# Substitution by substitution: a minibinder for an isopropylmalate dehydratase subunit

An arginine stands out on the target, 3-isopropylmalate dehydratase small subunit 1, its charged side chain offering hydrogen bonds beside a stretch of hydrophobic helical surface. The starting design, an 84-residue minibinder, met this site with its first, second and fourth helices.

Target sequence: MDKFTLITAKAAPMMAANTDTDVIMPKQFLKGIDRKGLDRGVFFDLRFNLDGTPNEKFILNQADWQGSQFLVVGPNFGCGSSREHAVWGLKQLGIRALIGTSFAGIFNDNCLRNGVLTICVSDQEIEQIATTVSNPATNTISVDLEGQKVLTENGEIAFDVDPLKKEMLIKGLDAVGFTLSMKDDILAFEQSYFKANPWLKL

Starting binder: SEEMELRLLLYSYFILELGRMSMAQMARVVQQSAQYARDKISREELKKEISKIVPDYSEEEIDHLVEQAKNAKEEYEEERRRRQ

Co-folded model of the target and the binder:
Amino acid sequence: MDKFTLITAKAAPMMAANTDTDVIMPKQFLKGIDRKGLDRGVFFDLRFNLDGTPNEKFILNQADWQGSQFLVVGPNFGCGSSREHAVWGLKQLGIRALIGTSFAGIFNDNCLRNGVLTICVSDQEIEQIATTVSNPATNTISVDLEGQKVLTENGEIAFDVDPLKKEMLIKGLDAVGFTLSMKDDILAFEQSYFKANPWLKL
Amino acid sequence: SEEMELRLLLYSYFILELGRMSMAQMARVVQQSAQYARDKISREELKKEISKIVPDYSEEEIDHLVEQAKNAKEEYEEERRRRQ
Repeated sequence: MDKFTLITAKAAPMMAANTDTDVIMPKQFLKGIDRKGLDRGVFFDLRFNLDGTPNEKFILNQADWQGSQFLVVGPNFGCGSSREHAVWGLKQLGIRALIGTSFAGIFNDNCLRNGVLTICVSDQEIEQIATTVSNPATNTISVDLEGQKVLTENGEIAFDVDPLKKEMLIKGLDAVGFTLSMKDDILAFEQSYFKANPWLKL
Repeated sequence: SEEMELRLLLYSYFILELGRMSMAQMARVVQQSAQYARDKISREELKKEISKIVPDYSEEEIDHLVEQAKNAKEEYEEERRRRQ
């Protein structure tokens, strides 16, 4: 996976509260055998009119926000069904970080598993960032994971990140890669532990 | 083996709990989640077993772990279909 240290890119505002995974990735896109082409499904019902033409009012269809690598989002983003497909789609669309005030817990874990950074800031801070990126002249921001800052035209906003999450994202390790790097240690622990505690074997 | 693949997949879903959950607790959660993924225990039975293993977790935190086990099960089943 690509490392995340400092990324400078466009950010697009999508401030609706409780954007659920069915909005992010409609169920018709969940039946594929592989993970390819899921970017086509991301925000499908918002992105396309019923006749299949692009919805010109949807922010990511507008020239000034096309190619955004950040979304500035409303509270509880990723609620509802917890299937990982929504995050795979967002990653394929080029999204590297989500900036909001809160994220649904399973969706948040799925983002980390796939190298997508989630940033929680205050209500006042998210409103400031959303206003800044809604203006095409100031919609390029920097997310500095190493320094734990969002850098905008109007200043810096600090954020907290779990040290393990930070390490995995900086090194470009997904959860599978990190687990595989520990495989021998995990298996040795299992063998020793269940040998010492045979009543716990199933 | 399919058994080892399932266990490693489950570890990948729970690895973020290192630091709060011990390796012993994680191994037991993975063990129970593997039984769930093979349809040997129900979701409610899994929740009960996880609650015993990590008694300091709130009910909401336990529900979170159970949902991750469900997601791992679905990913495992999806990969088996692709290989057939």

All structures and binding outcomes here were computed, not measured. Each candidate was made from the best design so far, called the parent, and compared with it.

## Q35R

Gln35, in the binder's second helix, rested against the target's Leu202. The model suggested that Q35R left affinity about where it was. Arginine kept the same contact, probably because either side chain can lay its carbon stem against a leucine. Gln35 stayed.

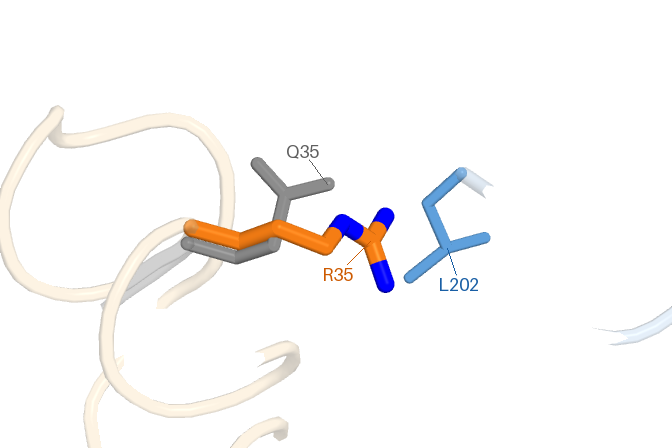
Q35R beside target Leu202, with the old side chain gray, the new one orange and target residues blue. Throughout, dashed lines are the polar contacts of just the one model drawn; the text counts only contacts that most of the models share.

## R28Y/N71E

Binder Arg28, in the second helix, lay against target Tyr193 and Leu200, while Asn71, in the fourth, hydrogen-bonded to the side chain and backbone of target Ser82. R28Y/N71E was a predicted regression from the parent and was dropped.

Tyr28 only grazed Leu200, Glu71 found no lasting partner, and binder Tyr13 lost its hydrogen bond to target Glu84. Glutamate lacks asparagine's donor group, which may have mattered, but either substitution could have been responsible.

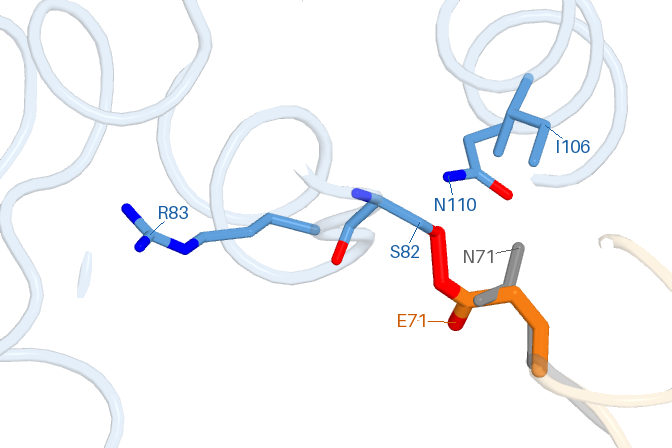
N71E with target Ser82, Arg83, Ile106 and Asn110.

## E17W/R28Q

This candidate changed Glu17, a first-helix residue with no stable target contact, along with Arg28, the binder's partner for target Tyr193 and Leu200. The computed outcome of E17W/R28Q was a gain in binding, making it the new parent.

Gln28 hydrogen-bonded to Tyr193, and nearby binder Gln31 gained contacts with target Lys201 and the Leu202 backbone. The shorter side chain may have let the target's tail settle closer. Trp17 stayed off the target, although an indirect contribution could not be excluded.

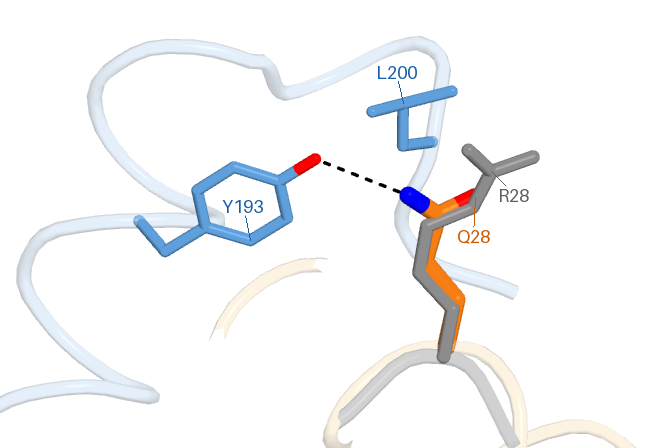
R28Q with target Tyr193 and Leu200.

## Q68M

In the parent's fourth helix, Gln68 hydrogen-bonded to target Asp109. What Q68M did, in the model, was boost binding, and it was carried forward.

Methionine only brushed target Ile106 and Asp109, so the contacts alone did not explain the gain. Perhaps a nonpolar side chain was cheaper to withdraw from water here than an amide.

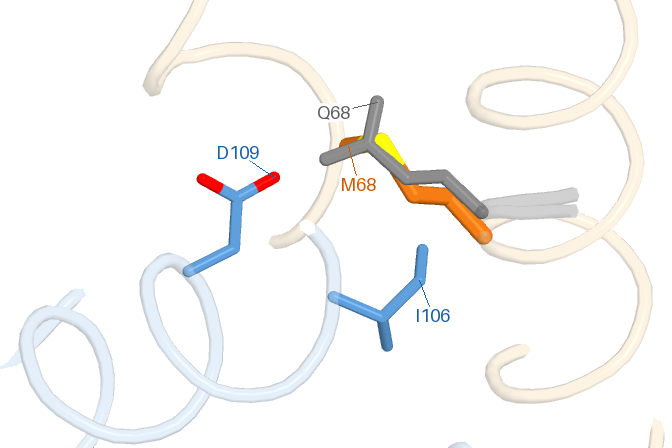
Q68M with target Ile106 and Asp109.

## M68K

Next, lysine replaced the binder's Met68, which had been in light contact with target Ile106 and Asp109. The M68K form was predicted to perform far worse than the parent, so methionine stayed.

Lysine did form a salt bridge with Asp109, while binder Leu16 lost its contact with that residue. The ion pair may not have repaid the cost of stripping water from the charges.

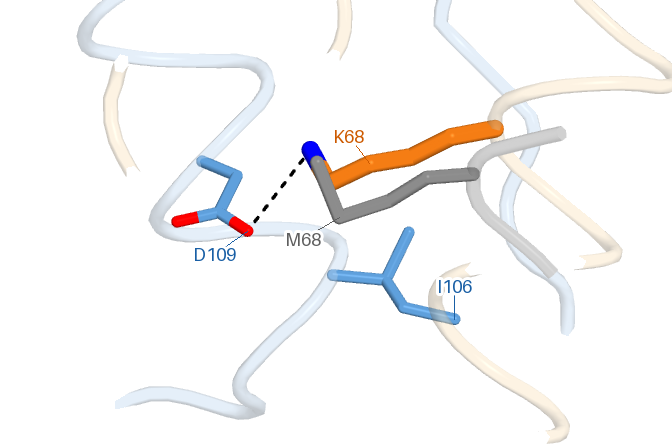
M68K with target Ile106 and Asp109.

## M4E

Met4, near the start of the binder's first helix, leaned on target Leu187. Introducing M4E compromised the predicted affinity, and the parent stood.

Glu4 still reached Leu187 and added a salt bridge to target Lys183, but elsewhere binder Asn71 lost its hydrogen bonds to target Ser82. That distant loss, or a poorer hydrophobic match for the leucine, may have outweighed the new bridge.

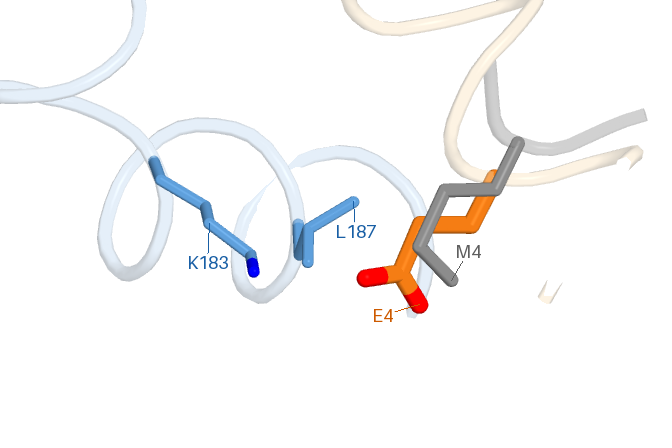
M4E with target Lys183 and Leu187.

## L16A/L18M/R20K

In the binder's first helix, Leu16 pressed against target Asp109, Leu112, Arg113 and Met168, and Leu18 skimmed target Leu164 and Met182. Arg20, in the following loop, had no persistent contact. The model suggested that L16A/L18M/R20K raised affinity, and all three substitutions entered the parent.

Ala16 kept only faint contact with Asp109 and Leu112, Met18 settled onto Met182, and Lys20 remained unengaged. Binder Arg7, Ser12 and Ile15 gained packing against target Glu190, Ala175 and Leu112, respectively. Less bulk at position 16 may have seated the helix better, but none of the three was tested alone.

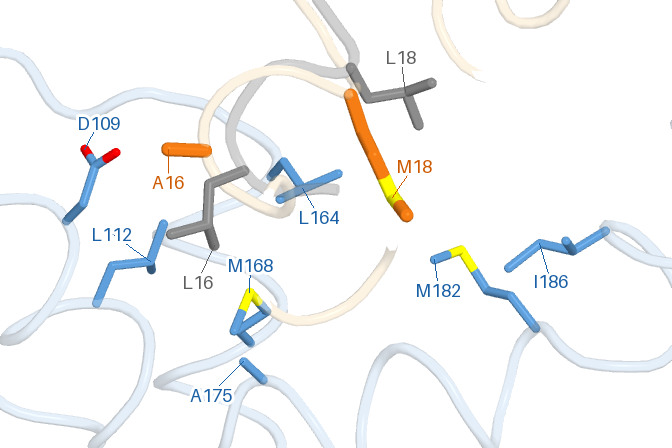
L16A/L18M with target residues including Asp109, Leu112, Met168 and Met182.

## M4S/S12E/Q32D

Binder Met4 touched target Lys183 and Leu187. Ser12, further along that helix, hydrogen-bonded to target Arg113 and nestled against Ala175 and Val176, while second-helix Gln32 just reached target Leu202. M4S/S12E/Q32D was a large predicted regression and was discarded.

Ser4 hardly met Leu187, Asp32 had no stable contact, and binder Gln31 let go of Leu202. Glu12 kept the backbone hydrogen bond to Arg113 but lost the side-chain one. A larger, charged residue may fit poorly there, though the blame could not be divided.

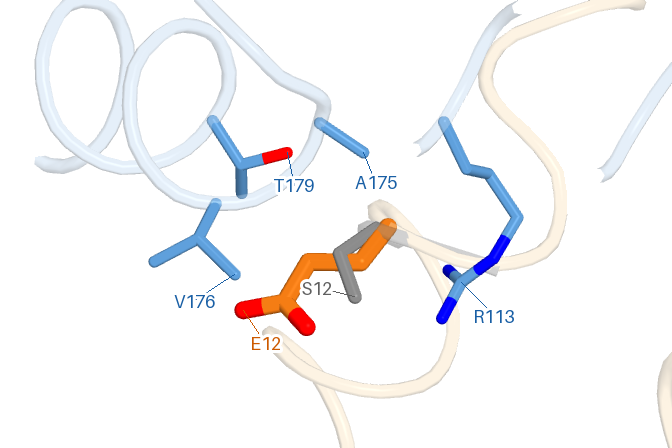
S12E with target Arg113, Ala175, Val176 and Thr179.

## A16N/M68Q

Binder Ala16 lightly touched target Asp109 and Leu112, and binder Met68 now sat against Asp109. The outcome of A16N/M68Q was a loss of predicted binding, so neither was kept.

Asn16 contacted Asp109, and Gln68 recovered its hydrogen bond to it. The result fitted the earlier preference for methionine at 68, although placing an amide near Leu112 may also have cost something.

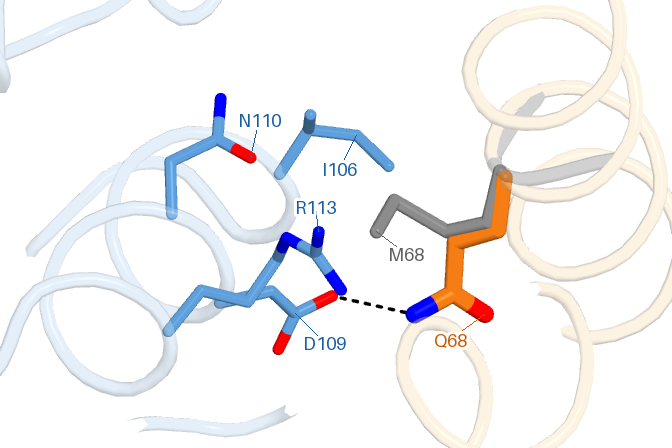
M68Q with target Ile106, Asp109, Asn110 and Arg113.

## R7D/I15V/A24V

In the binder's first helix, Arg7 formed a salt bridge with target Glu190, and Ile15 sat among target Leu112, Met168, Ala175 and Phe178. Second-helix Ala24 faced target Tyr193. What R7D/I15V/A24V did was sharply reduce modelled binding, and it was dropped.

Asp7 put a negative charge beside Glu190, plausibly turning attraction into repulsion. Val15 lost Ala175, while Val24 still touched Tyr193. Binder Met18 and Ala27 also parted from target Met182 and Phe194, leaving several possible causes.

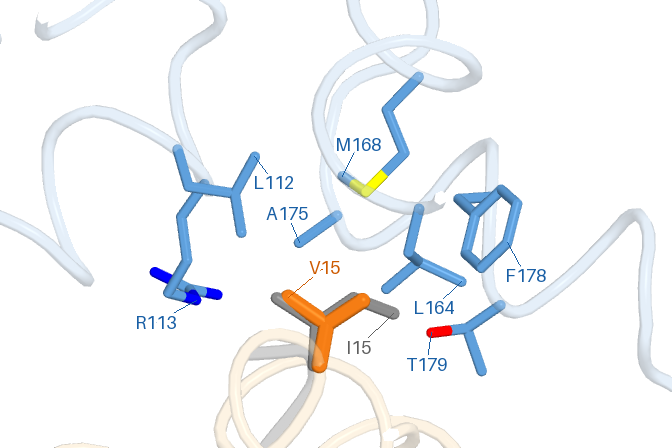
I15V within R7D/I15V/A24V, with target residues including Leu112, Met168, Ala175 and Phe178.

## I15V

Here binder Ile15 alone was shortened within its hydrophobic pocket. The I15V form performed on a par with the parent in the prediction, and isoleucine stayed.

Valine, also branched and nonpolar, kept the same partners, though binder Met18 again left target Met182. The previous candidate's drop therefore probably involved R7D, A24V or the combination, rather than valine at 15 by itself.

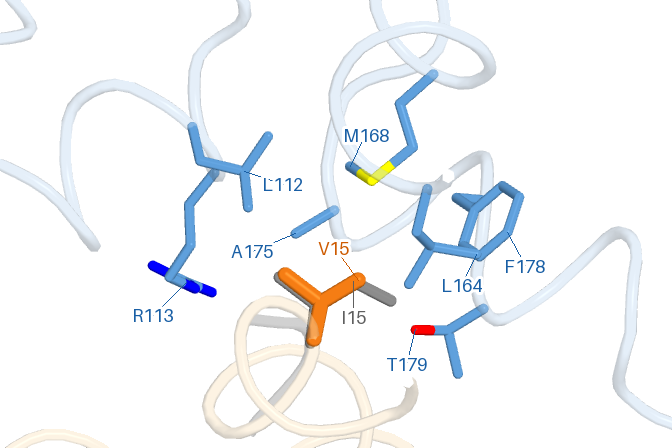
I15V alone, with target residues including Leu112, Met168, Ala175 and Phe178.

## L8S

Leu8, in the binder's first helix, lay along target Lys183. Introducing L8S severely compromised the computed affinity, so leucine was retained.

Serine merely grazed target Thr179, and binder Arg7 lost its packing against target Glu190. Lysine's long carbon stem is a useful hydrophobic surface, and serine was probably too small and polar to cover it.

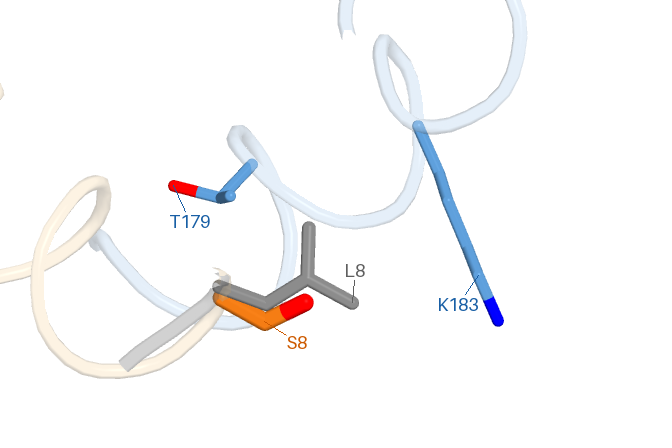
L8S with target Thr179 and Lys183.

## Q28L/R82M

Binder Gln28 hydrogen-bonded to target Tyr193, while Arg82, late in the binder's fourth helix, had no regular target partner. The model suggested that Q28L/R82M left affinity essentially unchanged, and the parent remained.

Leu28 rested on target Tyr193 and Phe194, and Met82 stayed clear of the interface. Contact with the aromatic rings may have compensated for the missing hydrogen bond.

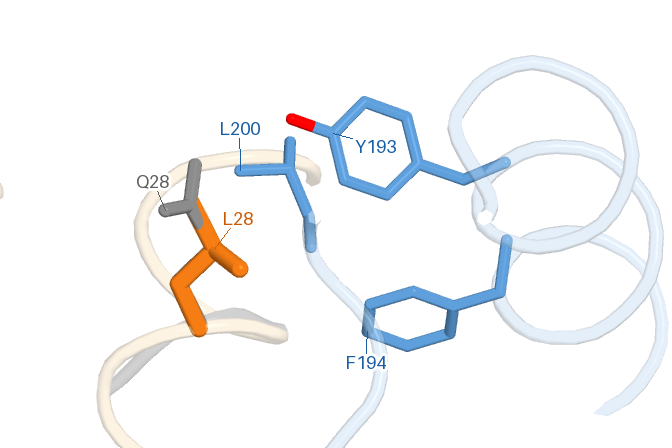
Q28L with target Tyr193, Phe194 and Leu200.

## Q31E/M68E

Binder Gln31 touched target Phe194, Lys201 and Leu202 and hydrogen-bonded to the backbones of Leu200 and Leu202. Binder Met68 lay against target Asp109. Q31E/M68E was a steep predicted step back and was set aside.

Glu31 gained a salt bridge to Lys201 but lost Phe194 and the bond to Leu200, probably because a carboxylate cannot donate to a backbone carbonyl. Glu68 reached target Ile106 but brought its charge near the similarly negative Asp109. Either change could have driven the loss.

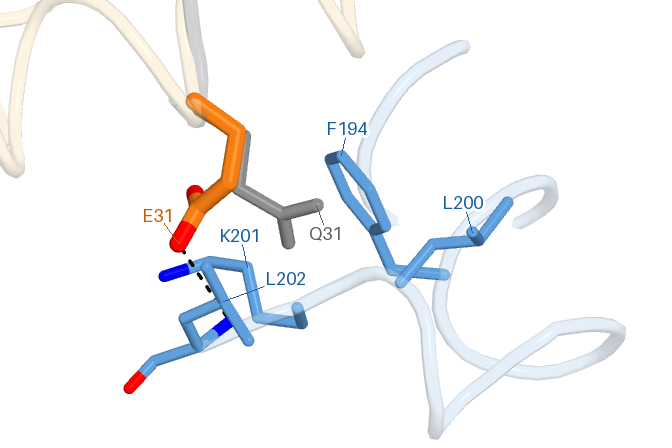
Q31E with target Phe194, Leu200, Lys201 and Leu202.

## N71Y

Binder Asn71 hydrogen-bonded to Ser82 in a target loop. The modelled outcome of N71Y was a loss of binding, and asparagine stayed.

Tyrosine made only glancing contact with target Ser82 and Ile106, and binder Glu67 and Met68 lost their packing against Ser82 and Asp109. The ring probably could not reproduce the short amide's bond and may have displaced its neighbours.

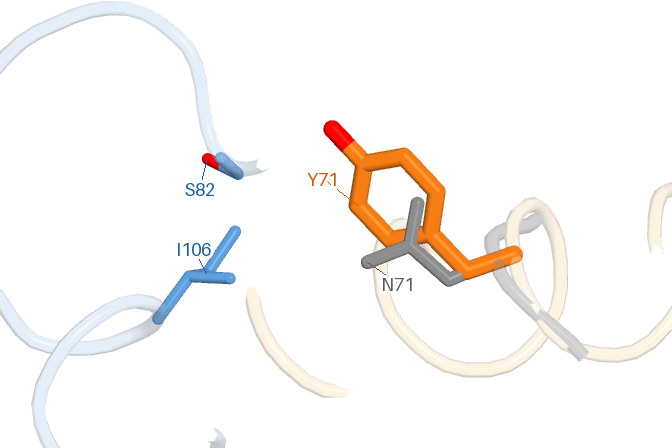
N71Y with target Ser82 and Ile106.

## L16A/E17W/L18M/R20K/R28Q/Q68M

The best design combined E17W/R28Q, Q68M and L16A/L18M/R20K. It was predicted to bind far better than the start, and its interface was modelled with confidence.

Final binder: SEEMELRLLLYSYFIAWMGKMSMAQMAQVVQQSAQYARDKISREELKKEISKIVPDYSEEEIDHLVEMAKNAKEEYEEERRRRQ

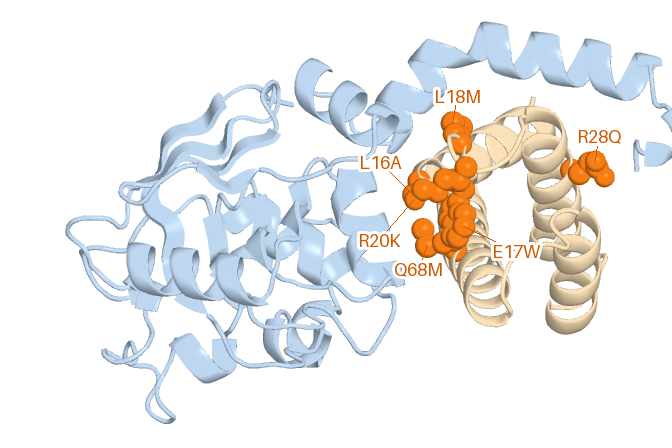
The final complex, with the target pale blue, the binder pale orange and side chains that differ from the start as orange spheres.

## What the target wants

Along the binder's first helix, the predictions favored hydrophobic side chains: Met4 and Leu8 over target Lys183 and Leu187, and isoleucine or valine at 15 against target Leu112 and Phe178. Polar anchors accompanied them, with binder Ser12 bonded to target Arg113, and binder Arg7 and Tyr11 to target Glu190. Alanine at 16 and methionine at 18 were favored only as part of a group.

On the second helix, the preferred designs held the target's tail with the amide of Gln31 and offered glutamine or leucine at 28 to target Tyr193. On the fourth, they kept His64 and a nonpolar Met68 by target Asp109, with Glu67 and a compact Asn71 bonded to target Ser82.

The predictions argued against shrinking binder Leu8 to serine, putting a bulky ring at 71 and, on evidence from combined substitutions, placing acids near target Asp109 or Glu190. They also discouraged trading an existing fit for a salt bridge: the candidates that gained one at binder position 4, 31 or 68 all lost predicted affinity.